# An antibody Fv against a thioredoxin family protein

The starting design was an antibody Fv seated against a thioredoxin family protein from Gammaproteobacteria.

Target sequence: MKEVKVLGTGCTKCIKTIEIISKIADELNIEVQINKVTDPETIMGYGVMTTPAIIINDVNVHSGSIPHRNEIETWLRDD

Starting design: VH: EVQLVESGGGLVQPGGSLRLSCAASGFTFSSYYMSWVRQAPGKGPEWVANISQDGGSKHYVDSVKGRFTISRDNAKNSLYLQMNSLRAEDTAVYYCARQEGKLHYFDYWGQGTLVTVSS VL: DIQMTQSPSSLSASVGDRVTVTCRASEFIDKFLNWYQQKPGKAPKVLIYAADKLQSGVPSRFSGSGSGTDFTLTISSLQPEDFATYYCQQDLELPYTFGQGTKLEIK

Backbone model:
Amino acid sequence: MKEVKVLGTGCTKCIKTIEIISKIADELNIEVQINKVTDPETIMGYGVMTTPAIIINDVNVHSGSIPHRNEIETWLRDD
Amino acid sequence: EVQLVESGGGLVQPGGSLRLSCAASGFTFSSYYMSWVRQAPGKGPEWVANISQDGGSKHYVDSVKGRFTISRDNAKNSLYLQMNSLRAEDTAVYYCARQEGKLHYFDYWGQGTLVTVSS
Amino acid sequence: DIQMTQSPSSLSASVGDRVTVTCRASEFIDKFLNWYQQKPGKAPKVLIYAADKLQSGVPSRFSGSGSGTDFTLTISSLQPEDFATYYCQQDLELPYTFGQGTKLEIK
């Protein structure tokens, strides 16, 4: 099971990002745990400059925009 | 120079089958998602299917699910679309399109191959 | 599915005119919006990607703007070779969807 952290304070892009990751995981039949991180102090602790930010295996793989679905598929299929 | 050349179109009766091919050149084919996009006469384009770089991920528009199969052979720089159980509404020009590596818009298109499904 | 609605369906304009074409998405798509030009008998050709970024090799008279649900393609000074049909397309969610097109005729 993959854990995906989505960092953001509830903006439209952040909400859409979570929705898209969940939809794609369902399409691929991959179990994911999506952890929303909305607390500003906690977000700052990850050291990201822009949101939404995507953290997988403690690595910031994407920030500042909604990720394209092809990128999400790549992340979810990799271990 | 990026080139995409489709072939395999033709006239086929409803319920028939047809296999489209797309020969790619001028780029590292295996590094790109590839799509089929079709355009019925007088209509706008309709995305049909795409396939990931290694073929591990395939997606289809609902109207063709279960009837069409996208595939690729990276050793031959070729993209394919197997079309079964064809219907009149599948009549269109079928384009092979490359998805740009970072942002995935359709940055190069072939000239298309016509598929006509008619009695 | 995300529906893309273009306006107008067709228009006529003279060489040198400033032309705008609009596109509306049925859902929020941020800047996941591309513009294509298609001439009769030819494949579409991308002009603008990510709502407002100009594809390499495309004349600077073409520009895009907008985000969210409302988008505009602008041709600042229409040229004879710009006679074509223009399509918007969203690439946020599958199925990727195109607008119905805007046919531009040059007087």
């Amino acid at each position: 099971m993959k854990e995906v952290k989505v960092l953001g304070t509830g903006c439209t892009k952040c909400i859409k990002t979570i929705e898209i990751i969940s939809k794609i995981a369902d399409e691929l039949n991959i179990e994911v745990q999506i952890n929303k991180v909305t607390d500003p102090e906690t977000i700052m602790g990850y050291g990201v400059m822009t949101t939404p930010a995507i953290i997988i295996n403690d690595v910031n793989v994407h920030s500042g925009s909604i990720p394209h679905r092809n990128e999400i598929e790549t992340w979810l299929r990799d271990d | 120079e990026v080139q995409l050349v489709e072939s395999g179109g033709g006239l086929v009766q409803p319920g028939g089958s047809l296999r489209l091919s797309c020969a790619a050149s001028g780029f590292t084919f295996s590094s790109y998602y590839m799509s089929w996009v079709r355009q019925a006469p007088g209509k706008g384009p309709e995305w049909v299917a795409n396939i990931s770089q290694d073929g591990g991920s395939k997606h289809y528009v609902d109207s063709v699910k279960g009837r069409f199969t996208i595939s690729r052979d990276n050793a031959k720089n070729s993209l394919y679309l197997q079309m079964n159980s064809l219907r009149a509404e599948d009549t269109a020009v079928y384009y092979c399109a490359r998805q740009e590596g970072k942002l995935h818009y359709f940055d190069y298109w072939g000239q298309g191959t016509l598929v006509t499904v008619s009695s | 599915d995300i529906q893309m609605t273009q306006s107008p369906s067709s228009l006529s304009a003279s060489v040198g005119d400033r032309v705008t074409v609009t596109c509306r998405a049925s859902e929020f798509i941020d800047k996941f919006l591309n513009w294509y030009q298609q001439k009769p008998g030819k494949a579409p050709k991308v002009l603008i990607y990510a709502a407002d970024k100009l594809q390499s090799g495309v004349p600077s008279r073409f520009s895009g703007s907008g985000s969210g649900t409302d988008f505009t393609l602008t041709i600042s000074s229409l040229q004879p070779e710009d006679f074509a049909t223009y399509y918007c397309q969203q690439d946020l969610e599958l199925p990727y969807t195109f607008g119905q097109g805007t046919k531009l005729e040059i007087k």

All structures and changes in binding described here were computed, and none was checked by measurement. Binder residues carry H: or L: for the heavy or light chain, and target residues have no prefix. Numbering is sequential along each chain.

On the heavy side, H:Tyr33, H:Ser57 and H:His59 hydrogen-bonded to Glu73, while H:Tyr33 and H:His104 lay against Asn70. On the light side, L:Phe32 covered Ile66 and His68, L:Leu94 and L:Tyr96 met Arg69, and acidic side chains paired with Lys13, Lys16 and Lys23.

## H:Gln53Arg

Set against the starting design, the H:Gln53Arg mutant had far superior predicted binding. Glutamine at this CDR-H2 position had made no lasting contact, whereas the longer, positive arginine formed a salt bridge with Glu71 and a hydrogen bond to Thr74. These gains apparently outweighed the loss of light-chain salt bridges to Lys13 and Lys16. The mutation was kept.

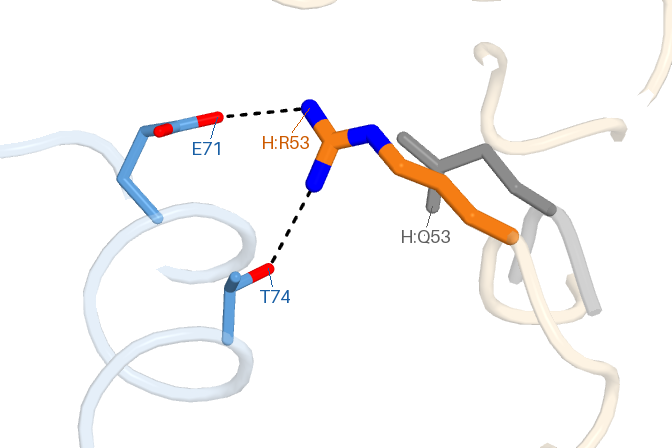
H:Gln53Arg beside Glu71 and Thr74, with the old side chain gray, the new one orange and target residues blue. Only one of the repeated predictions is pictured each time, with dashes for its possible hydrogen bonds; only those that persist from model to model count as bonds in the text.

## H:Gln99Val/L:Leu94Lys

Once H:Gln99Val/L:Leu94Lys was in the sequence, predicted affinity fell far below that of the best design so far. H:Gln99 had brushed Asn70 and L:Leu94 had rested on Arg69, but the mutant could not be placed reliably. Lysine may have repelled Arg69, although the two mutations were not separated.

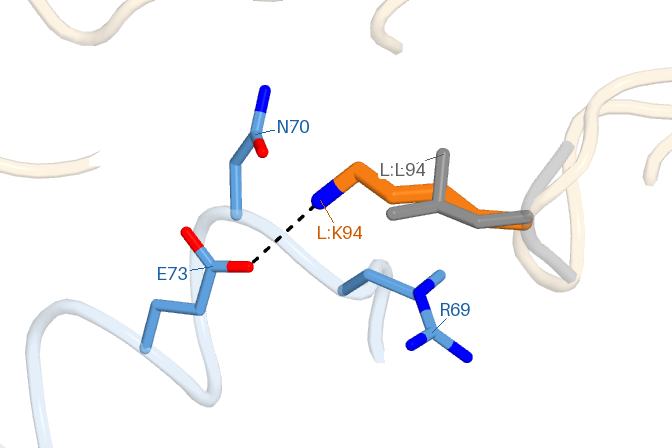
L:Leu94Lys with Arg69, Asn70 and Glu73.

## L:Tyr96Val

L:Tyr96Val was expected to weaken the complex greatly. This CDR-L3 tyrosine had lain against His68 and Arg69 and hydrogen-bonded to Asn70. No dependable structure emerged for the mutant, but valine was probably too short to fill that space.

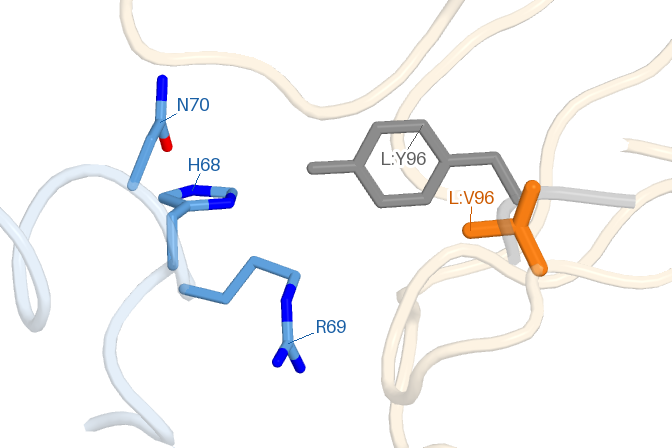
L:Tyr96Val near His68, Arg69 and Asn70.

## H:Tyr33Gln/H:Leu103Asn

H:Tyr33Gln/H:Leu103Asn was computed to be a probable impairment. In CDR-H1, glutamine still engaged Asn70 but lacked tyrosine's hydrogen bond to Glu73, and H:Arg53 lost both its partners. Position H:103 only grazed His68 before and after, so the contacts pointed toward H:33 without proving it responsible.

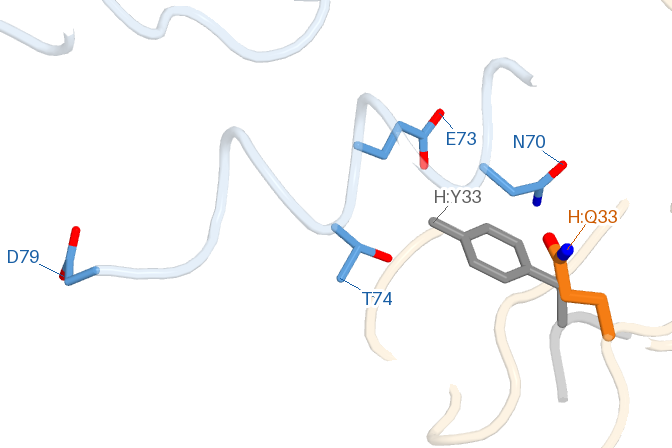
H:Tyr33Gln with Asn70, Glu73 and Thr74.

## H:Ser57Tyr/L:Glu93Gln

Modelled with the target, H:Ser57Tyr/L:Glu93Gln seemed a much weaker binder. Tyrosine reached Leu28 but gave up serine's hydrogen bond to Glu73, while the neutral glutamine lost the salt bridges to Lys16 and Lys23. Either change could have been costly.

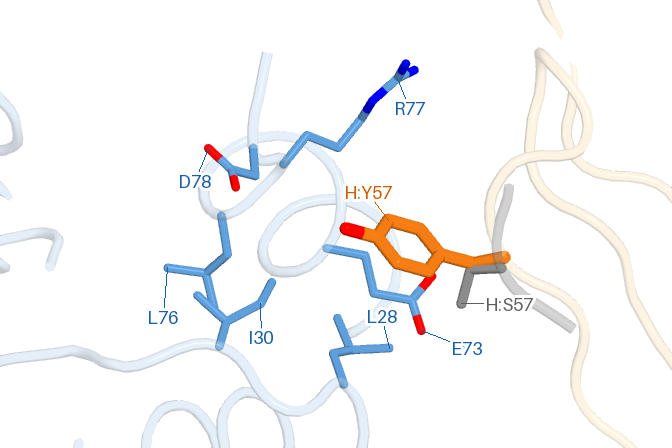
H:Ser57Tyr among Leu28, Glu73 and Arg77.

## H:Ser57Asp

With H:Ser57Asp, the binder was predicted to grip the target far worse. Serine had hydrogen-bonded to Glu73 and touched Arg77. The mutant's placement was uncertain, but a carboxylate beside Glu73 would plausibly have replaced that bond with repulsion.

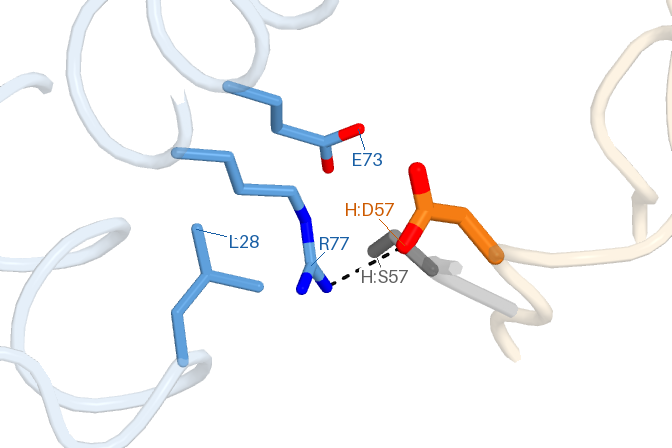
H:Ser57Asp with Leu28, Glu73 and Arg77.

## H:His104Gly

Compared with the best design so far, H:His104Gly showed superior computed binding. The CDR-H3 histidine had contacted His68 and hydrogen-bonded to Asn70 and Glu71. Glycine hardly reached the target, although the neighbouring H:Leu103 backbone gained a hydrogen bond to His68. Contacts alone explained the gain poorly; perhaps the loop settled more easily without the ring. The mutation joined H:Gln53Arg.

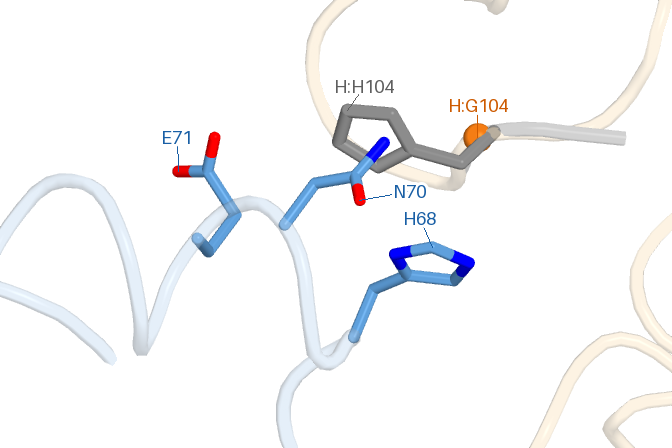
H:His104Gly beside His68, Asn70 and Glu71.

## L:Leu92Gln

Once L:Leu92Gln was introduced, predicted affinity was much lower. The CDR-L3 leucine had leaned on Ile20, a hydrophobic contact that a polar amide would presumably replace poorly. The mutant gave no trustworthy arrangement in which to check this.

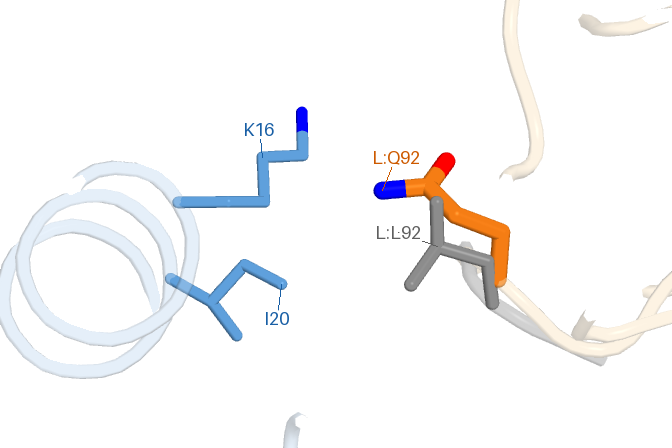
L:Leu92Gln laid onto the earlier design's pose, near Lys16 and Ile20.

## L:Tyr96Leu

L:Tyr96Leu was expected to loosen the complex severely. Tyrosine had supported Arg69, and the leucine mutant could not be positioned with confidence. Together with the valine result, this suggested that a hydrophobic side chain was insufficient without tyrosine's ring or hydroxyl.

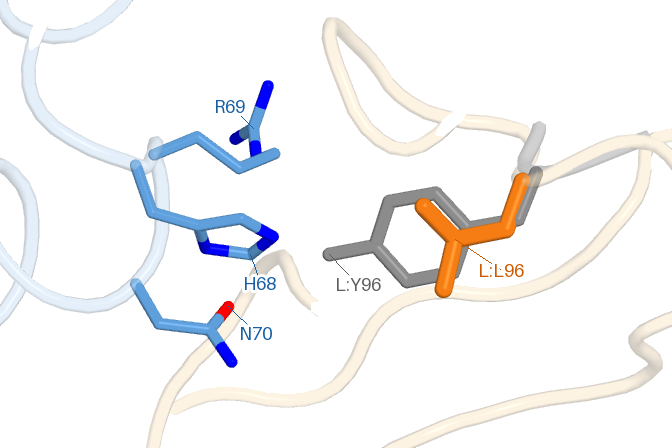
L:Tyr96Leu laid onto the earlier design's pose, with His68, Arg69 and Asn70.

## H:Gly56Val

H:Gly56Val was a probable wash in predicted binding. Valine in CDR-H2 pressed against Arg77, which glycine had only skimmed, but H:Ser57 lost its own contact with that arginine. One contact seemingly replaced another, and glycine stayed.

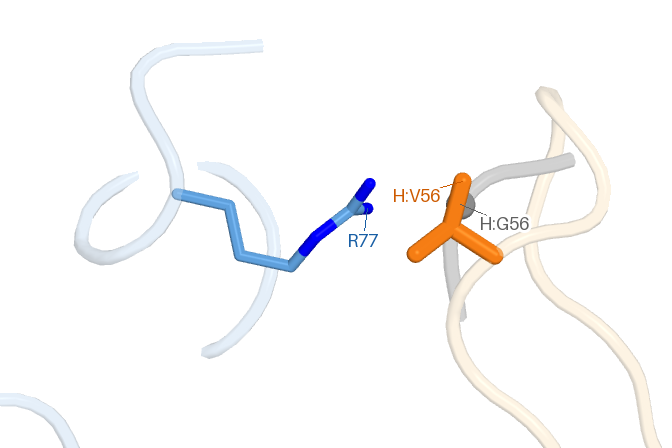
H:Gly56Val next to Arg77.

## H:Tyr33His

In the modelled complex, H:Tyr33His appeared to bind much more weakly. Histidine still lay against Asn70 but lost the hydrogen bonds to its backbone and to Glu73, and H:Arg53 let go of Thr74. The smaller ring probably could not match the reach of tyrosine's hydroxyl.

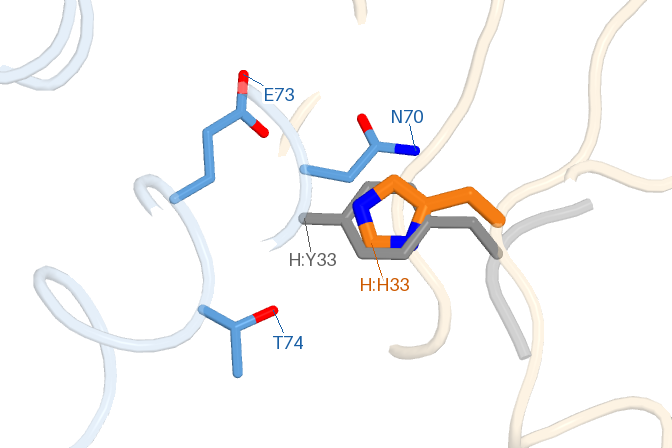
H:Tyr33His with Asn70, Glu73 and Thr74.

## H:Ser57Leu/H:Leu103Asn

With H:Ser57Leu/H:Leu103Asn, the binder was predicted to hold the target better. Leucine at H:57 gave up the hydrogen bond to Glu73 and nestled among Leu28, Glu73 and Arg77, while H:103 lost its backbone bond to His68. Nonpolar packing against Leu28 and the stems of the charged residues was a plausible benefit, but neither mutation was tested alone. Both were carried forward.

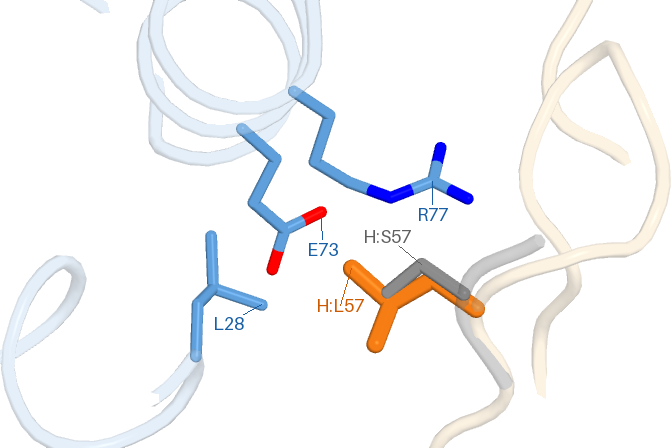
H:Ser57Leu among Leu28, Glu73 and Arg77.

## H:Tyr33Gln

Set against this new best design, H:Tyr33Gln alone had far inferior predicted binding. Glutamine hydrogen-bonded to Asn70 but reproduced neither the ring's packing there nor the bond to Glu73. This time the loss could be assigned to replacing the tyrosine.

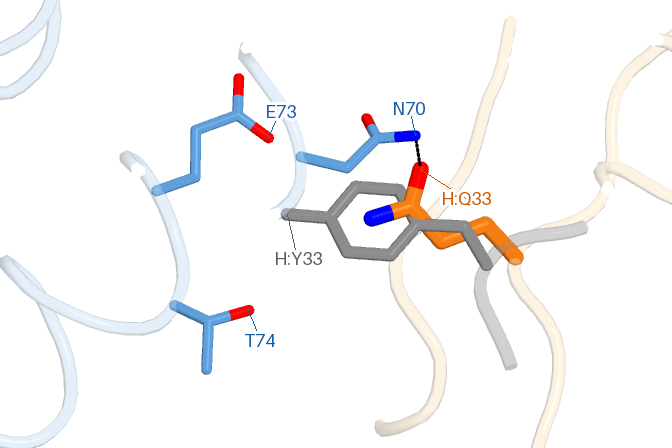
H:Tyr33Gln beside Asn70, Glu73 and Thr74.

## H:Gln99Tyr

Once H:Gln99Tyr was in CDR-H3, computed affinity was lower. Glutamine had scarcely met His68 and Asn70, whereas tyrosine settled against Asn70 and the loop gained backbone bonds to both. However, L:Asp91 exchanged its packing and backbone bond at His68 for a different hydrogen bond, which may have cost more than was gained.

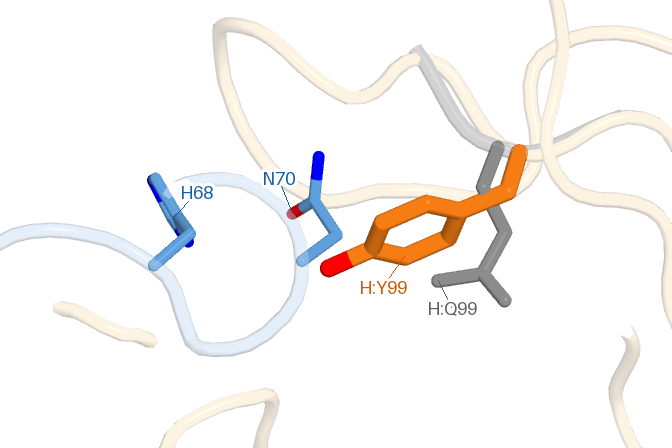
H:Gln99Tyr near His68 and Asn70.

## H:Tyr33Lys/H:Gly101Ile

H:Tyr33Lys/H:Gly101Ile was expected to weaken the complex sharply. Lysine formed a salt bridge with Glu73, and both it and the isoleucine backbone hydrogen-bonded to Asn70. Yet the ring's packing disappeared, along with the bonds from H:Arg53 to Thr74 and H:His59 to Glu73. The new polar contacts apparently did not compensate, though each mutation's share was unknown.

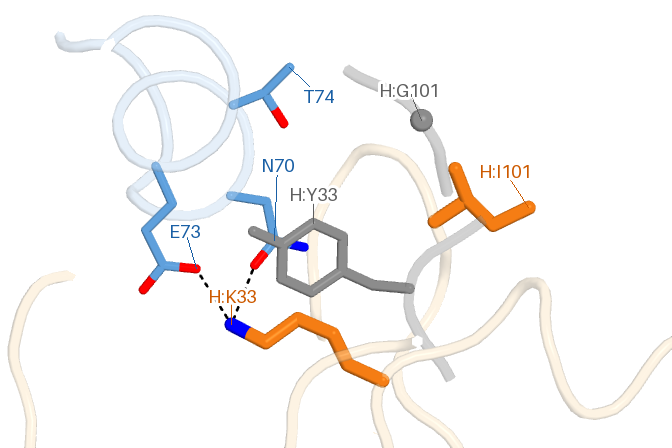
H:Tyr33Lys/H:Gly101Ile with Asn70, Glu73 and Thr74.

## L:Phe32Leu

L:Phe32Leu was predicted to make little difference to binding. The CDR-L1 phenylalanine had spanned Ile66, Pro67 and His68, while leucine reached only Ile66. New contacts from L:Asp30 and L:Leu92 to Ile66, and from L:Tyr96 to His68, may have compensated. Phenylalanine was retained.

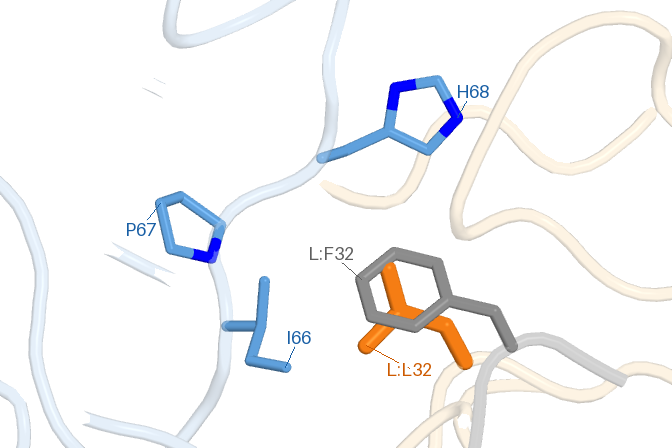
L:Phe32Leu beside Ile66, Pro67 and His68.

## H:Tyr33Asn/L:Leu94Gln

Modelled on the target, H:Tyr33Asn/L:Leu94Gln looked a far weaker binder. Asparagine hydrogen-bonded to Asn70 but no longer reached Glu73, and glutamine kept little of leucine's contact with Arg69. H:Arg53 and H:His59 again lost hydrogen bonds. Both mutations may have contributed.

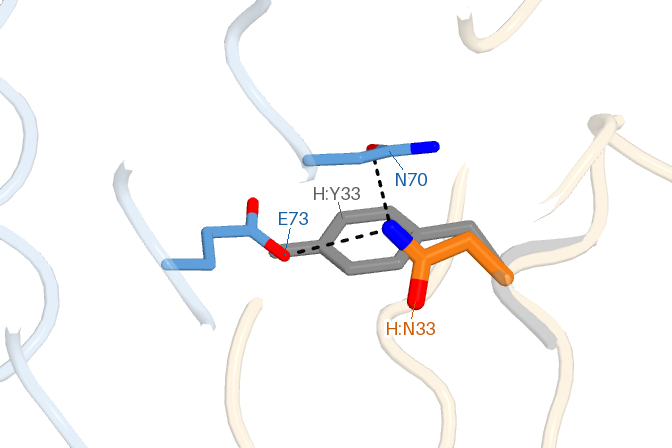
H:Tyr33Asn near Asn70 and Glu73, with the old binder laid onto the new pose.

## H:Leu57Met

With H:Leu57Met, the binder's predicted grip was worse. Methionine preserved the contacts with Leu28 and Arg77 but lost the one with Glu73, suggesting that branched leucine fitted this patch better than a flexible, unbranched chain.

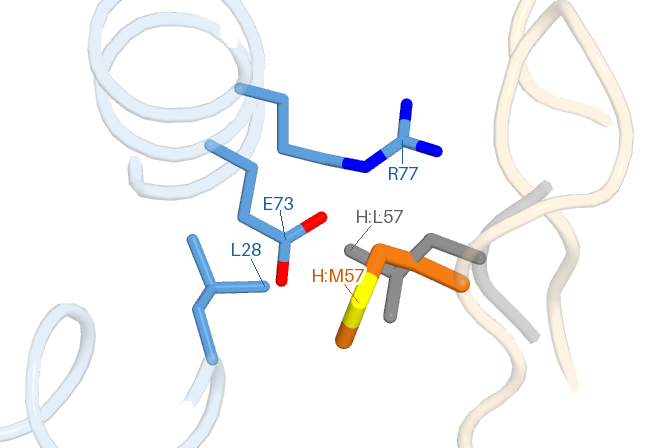
H:Leu57Met among Leu28, Glu73 and Arg77.

## The final design

The best design overall carried H:Gln53Arg/H:Ser57Leu/H:Leu103Asn/H:His104Gly. It was predicted to bind far better than the starting design, and its interface was modelled with confidence.

Final sequence: VH: EVQLVESGGGLVQPGGSLRLSCAASGFTFSSYYMSWVRQAPGKGPEWVANISRDGGLKHYVDSVKGRFTISRDNAKNSLYLQMNSLRAEDTAVYYCARQEGKNGYFDYWGQGTLVTVSS VL: DIQMTQSPSSLSASVGDRVTVTCRASEFIDKFLNWYQQKPGKAPKVLIYAADKLQSGVPSRFSGSGSGTDFTLTISSLQPEDFATYYCQQDLELPYTFGQGTKLEIK

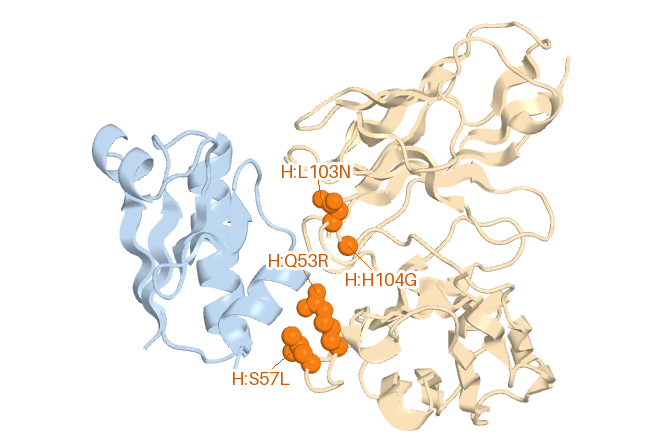
The whole final complex, with the target pale blue, the binder pale orange and the side chains that differ from the start as orange spheres.

## What this target wants from a binder

The predictions favored a binder that covered the stretch from Ile66 to Arg77. On the heavy chain, that meant arginine at H:53 to reach Glu71 and Thr74, and tyrosine at H:33 to lie on Asn70 while bonding to Glu73. H:His59 added a bond to Glu73, and H:Asp54 paired with Arg77. Glycine was preferred to histidine at H:104. Leucine at H:57, introduced together with asparagine at H:103, extended the interface to Leu28 and did better than methionine.

On the light chain, the predictions favored keeping tyrosine at L:96 and leucine at L:92, even though neither ranked among the final design's main contacts. Leucine at L:94 lay against Arg69, and its polar replacements fared badly, though only in double mutants. Leucine at L:32 and valine at H:56 were tolerated without gain.

The changes to avoid were replacing tyrosine at H:33 or L:96, placing an acid at H:57 beside Glu73, putting a polar amide at L:92 and enlarging H:99 to tyrosine. Added contacts did not reliably improve predicted binding, particularly when they came at the expense of existing ones around His68, Asn70 and Glu73.